# A nanobody against a glycoside hydrolase family 57 protein

The target was a bacterial protein containing a glycoside hydrolase family 57 N-terminal domain; the sequence used may be just one domain of it. Its site comprised a helical face, neighboring strands and a loop.

Target: MGFIKIKLKKRKDIVKFNFLYSLHQHLGWPRSDKYNPEQIYIYTTDDLFDINKKVLFRIKNWVSFDII

Starting nanobody: DVQLVESGGGLVNPGGSLRLSCAASGRTISNHVVGWFRQAPGKEREFVVAILPDGDTIDAVSLEGRFTISRDNAKNTVYLQINSLRPEDTAVYYCASQEVIYEDDYVELNTEIYWGQGTLVTVSS

Predicted complex (target, then binder):
Amino acid sequence: MGFIKIKLKKRKDIVKFNFLYSLHQHLGWPRSDKYNPEQIYIYTTDDLFDINKKVLFRIKNWVSFDII
Amino acid sequence: DVQLVESGGGLVNPGGSLRLSCAASGRTISNHVVGWFRQAPGKEREFVVAILPDGDTIDAVSLEGRFTISRDNAKNTVYLQINSLRPEDTAVYYCASQEVIYEDDYVELNTEIYWGQGTLVTVSS
């Protein structure tokens, strides 16, 4: 179990990101940081990291964020 | 619980237009993300378009803006306007809704998703 951390450019895109991520077979569980909600931790397993990265690059078509 | 009923499907000629409705009952869906999906025979269900509670929309990139979603909270209903219909748009169209959970320090989507039973759109070839 590990995580991928991303930072959204706009806080308002939290709902949009979570919706788009949910379309892709629930490869993990995204959770916003309590104090910086534009920072999202995507909890997943090591064998799913590559699939998660492919999904995240697809989501960049709609939402601006950095993987950090 | 939320019950969703789609309507407005039918047979249309290529280049035509249709307006689909997704009427909700049980609870209001004004704080839900509502999406339209479609499934053509022999294919997996695909995302078409969604509308957020704030009115922002998410369109599938491949559909070239031919699909417009709108929301009427007074009628607890979401609409899908489909223009310039093509034979490849033939599918069963489903609406789905998912509650947005707002807390003081985070926003997330409820894991429960409500689905309608679908409405058939057939575009003659």

Nothing was measured experimentally; all structures and binding effects were computational predictions. Numbering runs sequentially along each chain, without an antibody scheme. Every substitution was in the binder, and each mutant was built from and compared with the current lead, the best design up to that point.

## CDR1, CDR3 and the target helix

The first mutant combined Thr28Ser in CDR1 with Glu99Arg in CDR3, where neither old residue had a steady target contact. Predicted binding improved greatly, making this the current lead. The new residues made no steady contact either, but binder Phe37 and Gln98 settled against target Phe19, while binder Phe47 left Phe19 and Leu23 for target Trp62. The benefit was presumably indirect and could not be assigned to either substitution.

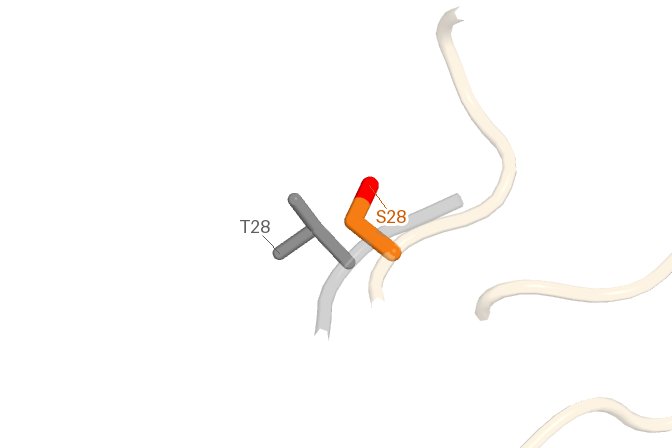
Thr28Ser, with the old side chain gray and the new one orange; target residues, blue in these close-ups, were too distant to draw. Each close-up shows one of several predicted models, with close polar atoms joined by dashes; the discussion ignores those that don't recur across predictions.

Val33Thr changed a residue resting on target Phe19, and Asp104Gly one with no steady partner. The binder ended up with better predicted binding, and both were carried forward. Thr33, similar in shape to valine, still met Phe19, and Gly104 had no steady partner, so the contacts did not explain the gain.

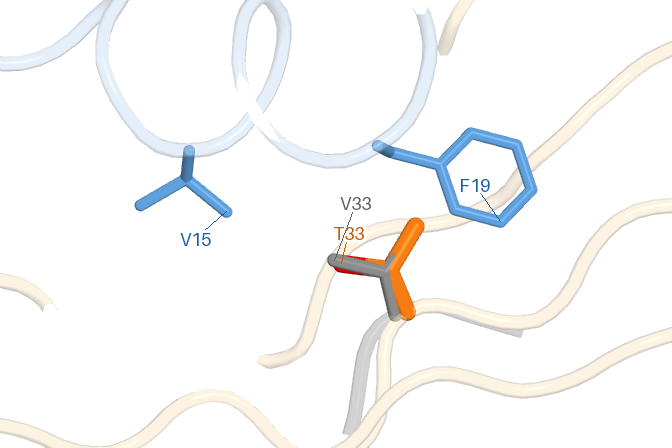
Val33Thr beside target Val15 and Phe19.

Asp56Phe replaced the salt-bridge partner of target Lys16. It came with Gln98Arg, whose glutamine had packed against target Asn18 and Phe19 and hydrogen-bonded to Ser22 and the Phe19 backbone. The computed effect was strongly unfavorable. No reliable bound arrangement emerged; losing the charge pair or crowding the glutamine's site could each have been responsible.

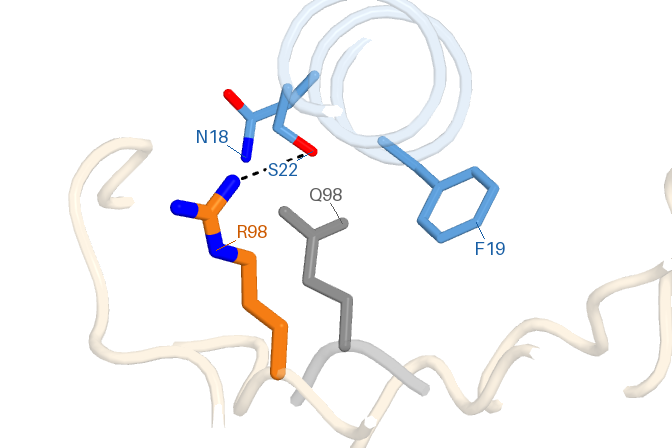
Gln98Arg with target Asn18, Phe19 and Ser22.

## CDR3 and the target's strand and loop

Asp105Ile removed a salt bridge to target Arg11, while Asn110Trp replaced a residue that lay on target Pro30 and hydrogen-bonded to Asn18 and the Gly28 backbone. Predicted binding held steady, and the lead was unchanged. Ile105 reached target Pro37, Trp110 covered target Trp29 and Pro30, and binder Tyr106 bonded to the target Lys34 backbone. These gains may have offset the lost polar contacts.

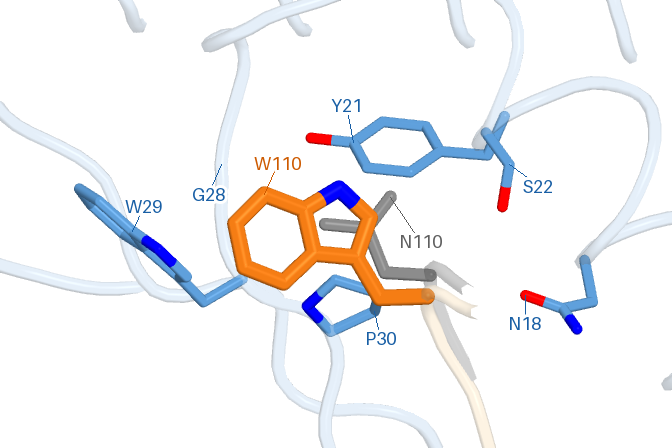
Asn110Trp among target Asn18, Trp29, Pro30 and their neighbors.

Asp105Pro gave up the same salt bridge, alongside Glu112Pro at a position without steady contact. This binder was expected to bind better and became the current lead. Pro105 lay against target Pro37, binder Tyr106 hydrogen-bonded to the backbones of target Asp33 and Lys34, and the backbone of binder Thr57 bonded to target Lys16. Proline restricts backbone motion, so either substitution may have held CDR3 in a suitable shape.

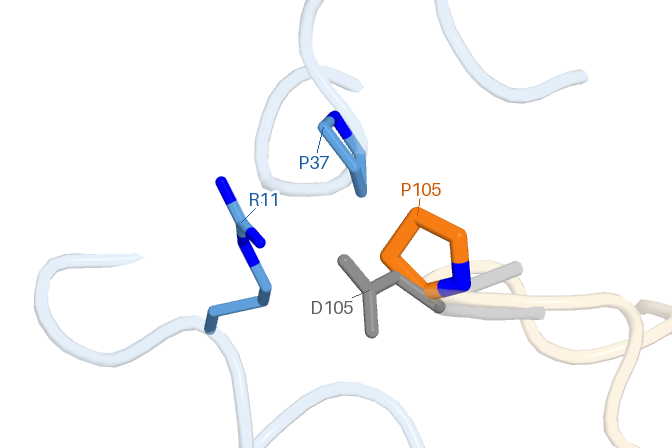
Asp105Pro with target Arg11 and Pro37.

## CDR2, CDR3 and the hydrophobic surface

Leu52Asp altered a contact with target Val15 and Lys16, and Ile58Phe one with target Lys16, Leu20 and Trp62. The modelled effect was neutral, so neither was kept. Asp52 only grazed Val15, whereas Phe58 retained isoleucine's partners and added target Phe19. The larger ring may have compensated for lost packing.

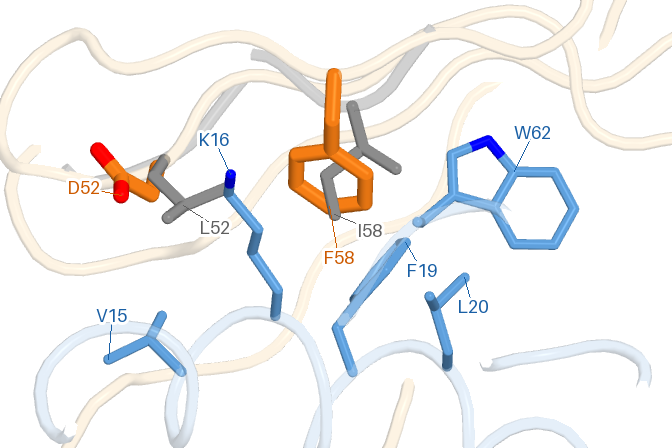
Ile58Phe and Leu52Asp with target Val15, Lys16, Phe19, Leu20 and Trp62.

Leu109Ile reshaped a side chain lying among target Ile14, Asn18, Pro30 and Arg31; Ile113Val shortened one touching target Phe19, Ser22 and Leu23. Predicted binding deteriorated. Ile109 traded Arg31 for target Ile40, and Val113 reached only Ser22. Losing both hydrophobic partners of position 113 was a plausible cause.

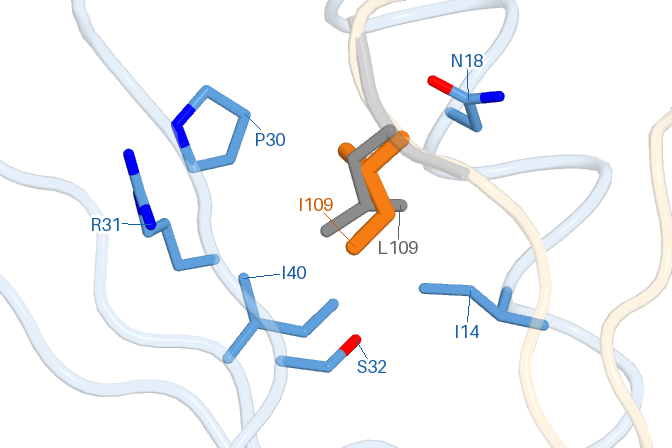
Leu109Ile with target Ile14, Asn18, Pro30, Arg31, Ser32 and Ile40.

Ile58Val trimmed the residue spanning target Lys16, Leu20 and Trp62, and Val107Tyr enlarged one touching target Ile14. The binder came out worse in the prediction. Tyr107 added target Val15, but Val58 fell short of Leu20, suggesting that position 58 needed its hydrophobic reach.

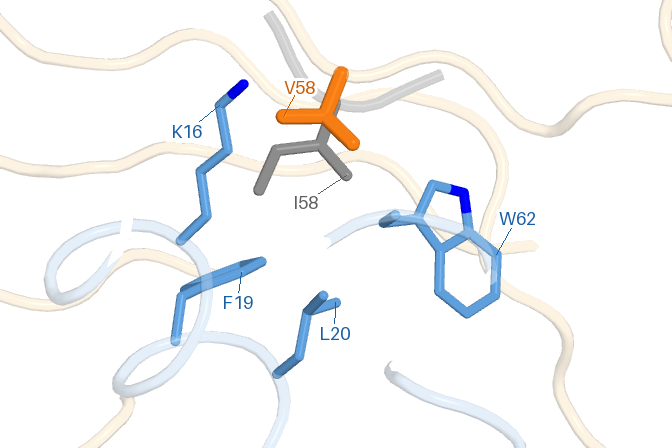
Ile58Val with target Lys16, Phe19, Leu20 and Trp62.

Ala50Lys and Pro105Val replaced residues resting on target Phe19 and Pro37, respectively. The predicted effect was highly unfavorable, and the complex could not be modelled with confidence. Since isoleucine had been tolerated at 105 in an earlier design, the likelier cause was a long, charged lysine forced against Phe19.

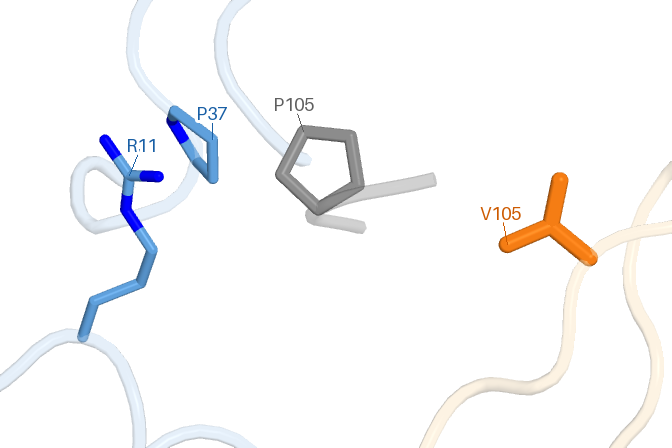
Pro105Val, laid onto the earlier design's pose, with target Arg11 and Pro37.

## Polar contacts along CDR3

Gln98His replaced the hydrogen-bond partner of target Phe19 and Ser22. Tyr106Arg removed a tyrosine that lay on target Ser32 and Pro37 and bonded to the Asp33 and Lys34 backbones. Computed binding fell below the current lead's. His98 kept its packing but neither hydrogen bond, and Arg106 bonded to Ser32 instead. Both changes apparently disturbed well-placed polar groups.

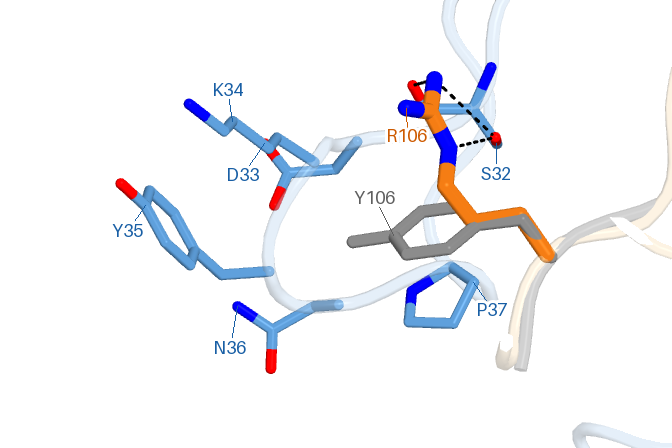
Tyr106Arg beside the target segment from Ser32 to Pro37.

Pro105Asp restored aspartate where proline had met target Pro37, and Glu108Asp shortened a residue whose backbone bonded to target Asn18. The binder was predicted to bind less well. The Asn18 bond survived and the salt bridge to target Arg11 returned, but binder Tyr106 lost both bonds to the target loop. The charge pair seemed a poor exchange for that fit.

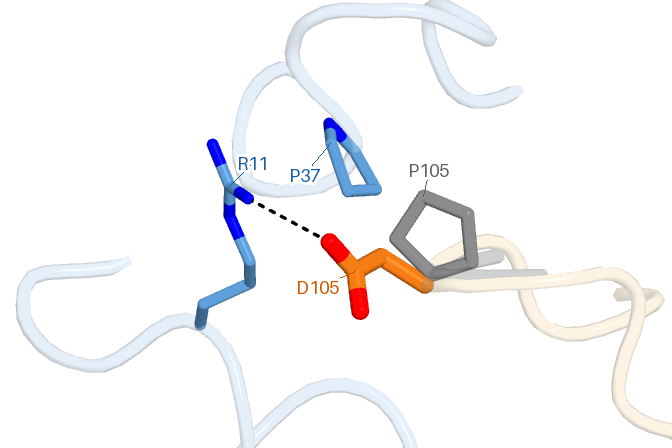
Pro105Asp with target Arg11 and Pro37.

## CDR2 and the central helix

Ile58Lys put a charge into the contact with target Lys16, Leu20 and Trp62, while Tyr102Leu changed a residue that just brushed target Val15. The expected effect was unfavorable. Lys58 missed Leu20, Leu102 had no steady contact, and binder Asp59 lost its backbone bond to Trp62. A positive charge beside target Lys16 probably suited this surface poorly.

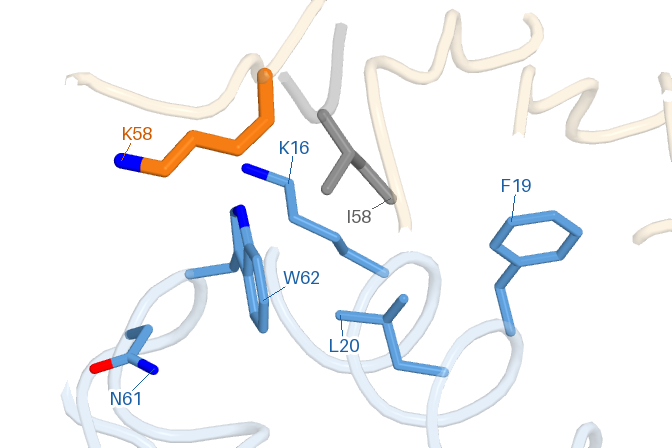
Ile58Lys with target Lys16, Phe19, Leu20, Asn61 and Trp62.

Ala50Gly removed a methyl group from beside target Phe19, and Asp59Ala changed the residue whose backbone bonded to target Trp62. Predicted binding stayed level, and the lead was retained. Both contacts faded, while binder Phe47 gained target Leu20. Neither lost contact appeared essential.

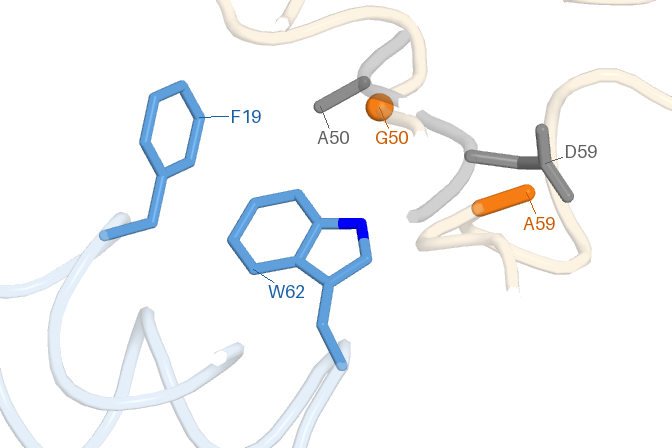
Asp59Ala and Ala50Gly with target Phe19 and Trp62.

Gln98Asn shortened the side chain bonded to target Phe19 and Ser22, and Tyr102Trp enlarged the one skimming target Val15. The binder ended up weaker in the model. Trp102 packed against Val15, but Asn98 bonded to target Asn18 in place of glutamine's two partners, and binder Asn110 lost its bonds to target Ser22 and Gly28. Glutamine's length may have been needed to organize this network.

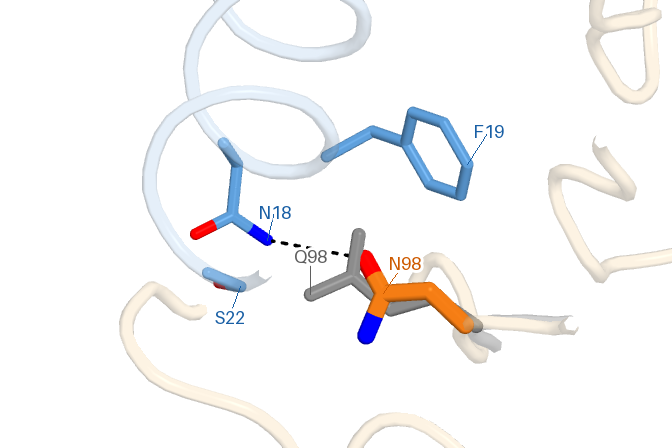
Gln98Asn with target Asn18, Phe19 and Ser22.

Thr57Gln and Asp59Tyr changed residues whose backbones bonded to target Lys16 and Trp62, respectively. The computed effect was neutral, and neither was adopted. Gln57 made only a glancing contact, while Tyr59 kept its bond, as a main-chain interaction often allows. The bond from position 57 seemed dispensable.

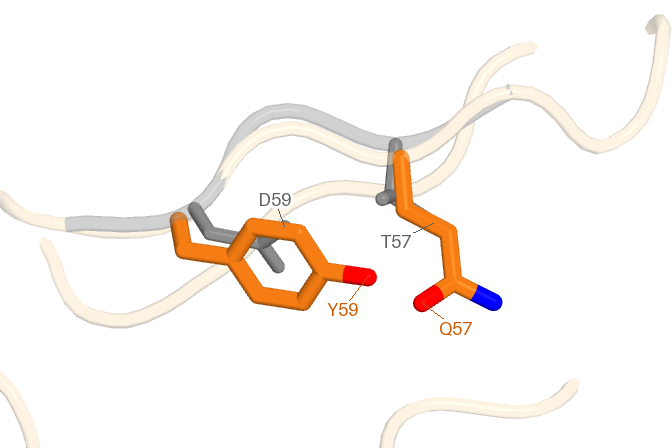
Asp59Tyr and Thr57Gln, with no target residue near enough to draw.

Ala50Thr added bulk against target Phe19, and Tyr102His changed the light contact with target Val15. Predicted binding declined. Both contacts persisted, leaving the cause unclear, although the results with glycine and lysine were consistent with limited room at 50.

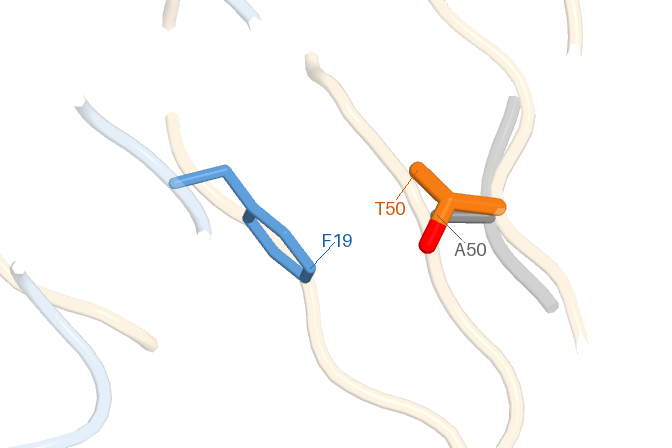
Ala50Thr with target Phe19.

## Packing on either side of the helix

Val100Phe enlarged a residue touching target Val15, and Leu109Ile again altered the contact with target Ile14, Asn18, Pro30 and Arg31. The binder was expected to bind far worse. Phe100 added Asn18, but Ile109 retained only Pro30, and binder Tyr106 lost its bonds to the target loop. Ile109 had kept more partners in the earlier mutant, so the new ring may have displaced CDR3.

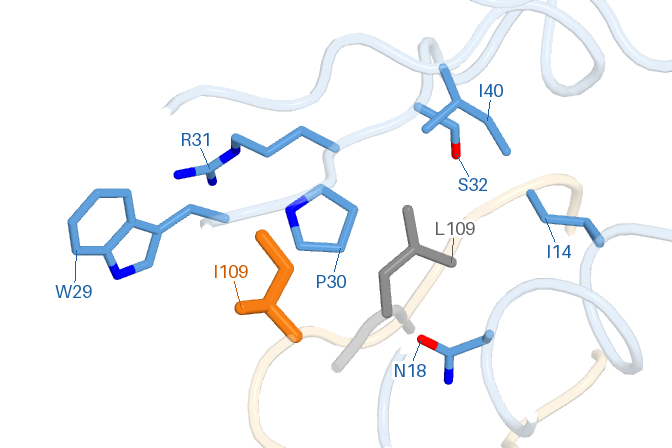
Leu109Ile with target Ile14, Asn18, Pro30, Arg31 and their neighbors.

Pro105Asp and Ile113Val were then paired, changing the contacts with target Pro37 and with target Phe19, Ser22 and Leu23. The predicted effect was unfavorable. Asp105 again paired with target Arg11 while binder Tyr106 lost its loop bonds, and Val113 again touched only Ser22. The repetition suggested that each change had its own structural cost.

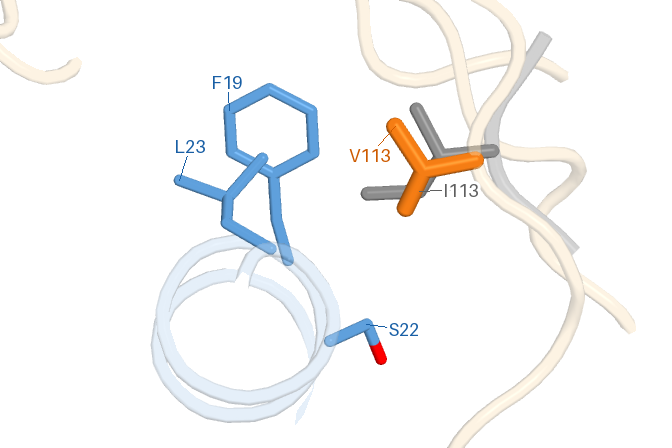
Ile113Val with target Phe19, Ser22 and Leu23.

Gly35Tyr placed a ring where glycine had scarcely reached target Phe19, and Ile58Asn made the contact with target Lys16, Leu20 and Trp62 polar. Modelled binding deteriorated sharply, with no dependable bound structure. Crowding near Phe19, lost hydrophobic packing, or both could have been responsible.

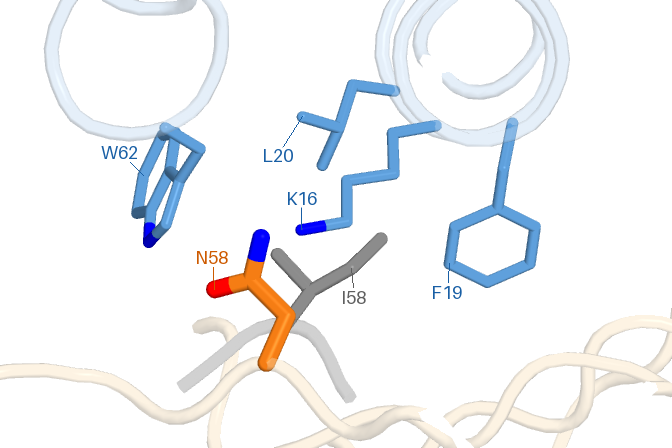
Ile58Asn, laid onto the earlier design's pose, with target Lys16, Phe19, Leu20 and Trp62.

## The whole interface

The best design carried Thr28Ser, Val33Thr, Glu99Arg, Asp104Gly, Asp105Pro and Glu112Pro. Its interface was modelled with confidence, and it was predicted to bind far better than the starting nanobody.

Final nanobody: DVQLVESGGGLVNPGGSLRLSCAASGRSISNHTVGWFRQAPGKEREFVVAILPDGDTIDAVSLEGRFTISRDNAKNTVYLQINSLRPEDTAVYYCASQRVIYEGPYVELNTPIYWGQGTLVTVSS

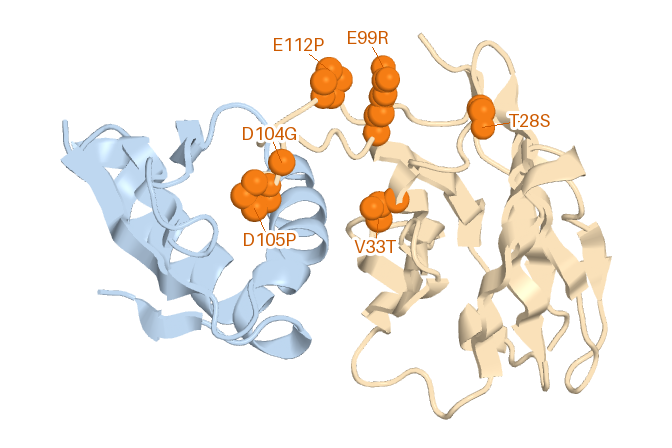
The final complex, with the target pale blue, the binder pale orange and side chains that differ from the start as orange spheres.

Because substitutions came in pairs, preferences at single positions remained inferences. The predictions favored surrounding target Phe19 with binder Thr33, Phe37, Ile113 and a small residue at 50. They favored a sizeable hydrophobic side chain at 58, isoleucine or phenylalanine, to cover target Leu20 and Trp62, and glutamine at 98 to bond with target Ser22 and the Phe19 backbone. Binder Asp56 supplied the salt bridge to target Lys16, while position 59 accepted varied side chains.

Along CDR3, the predictions favored Val100 against target Val15, Leu109 between target Ile14 and Pro30, and Pro105 with Tyr106 against the target loop, even at the cost of the Arg11 salt bridge. They argued against added bulk at binder positions 35, 50 and 100, shorter or polar residues at 58, shortening Ile113, and replacing Gln98 or Tyr102.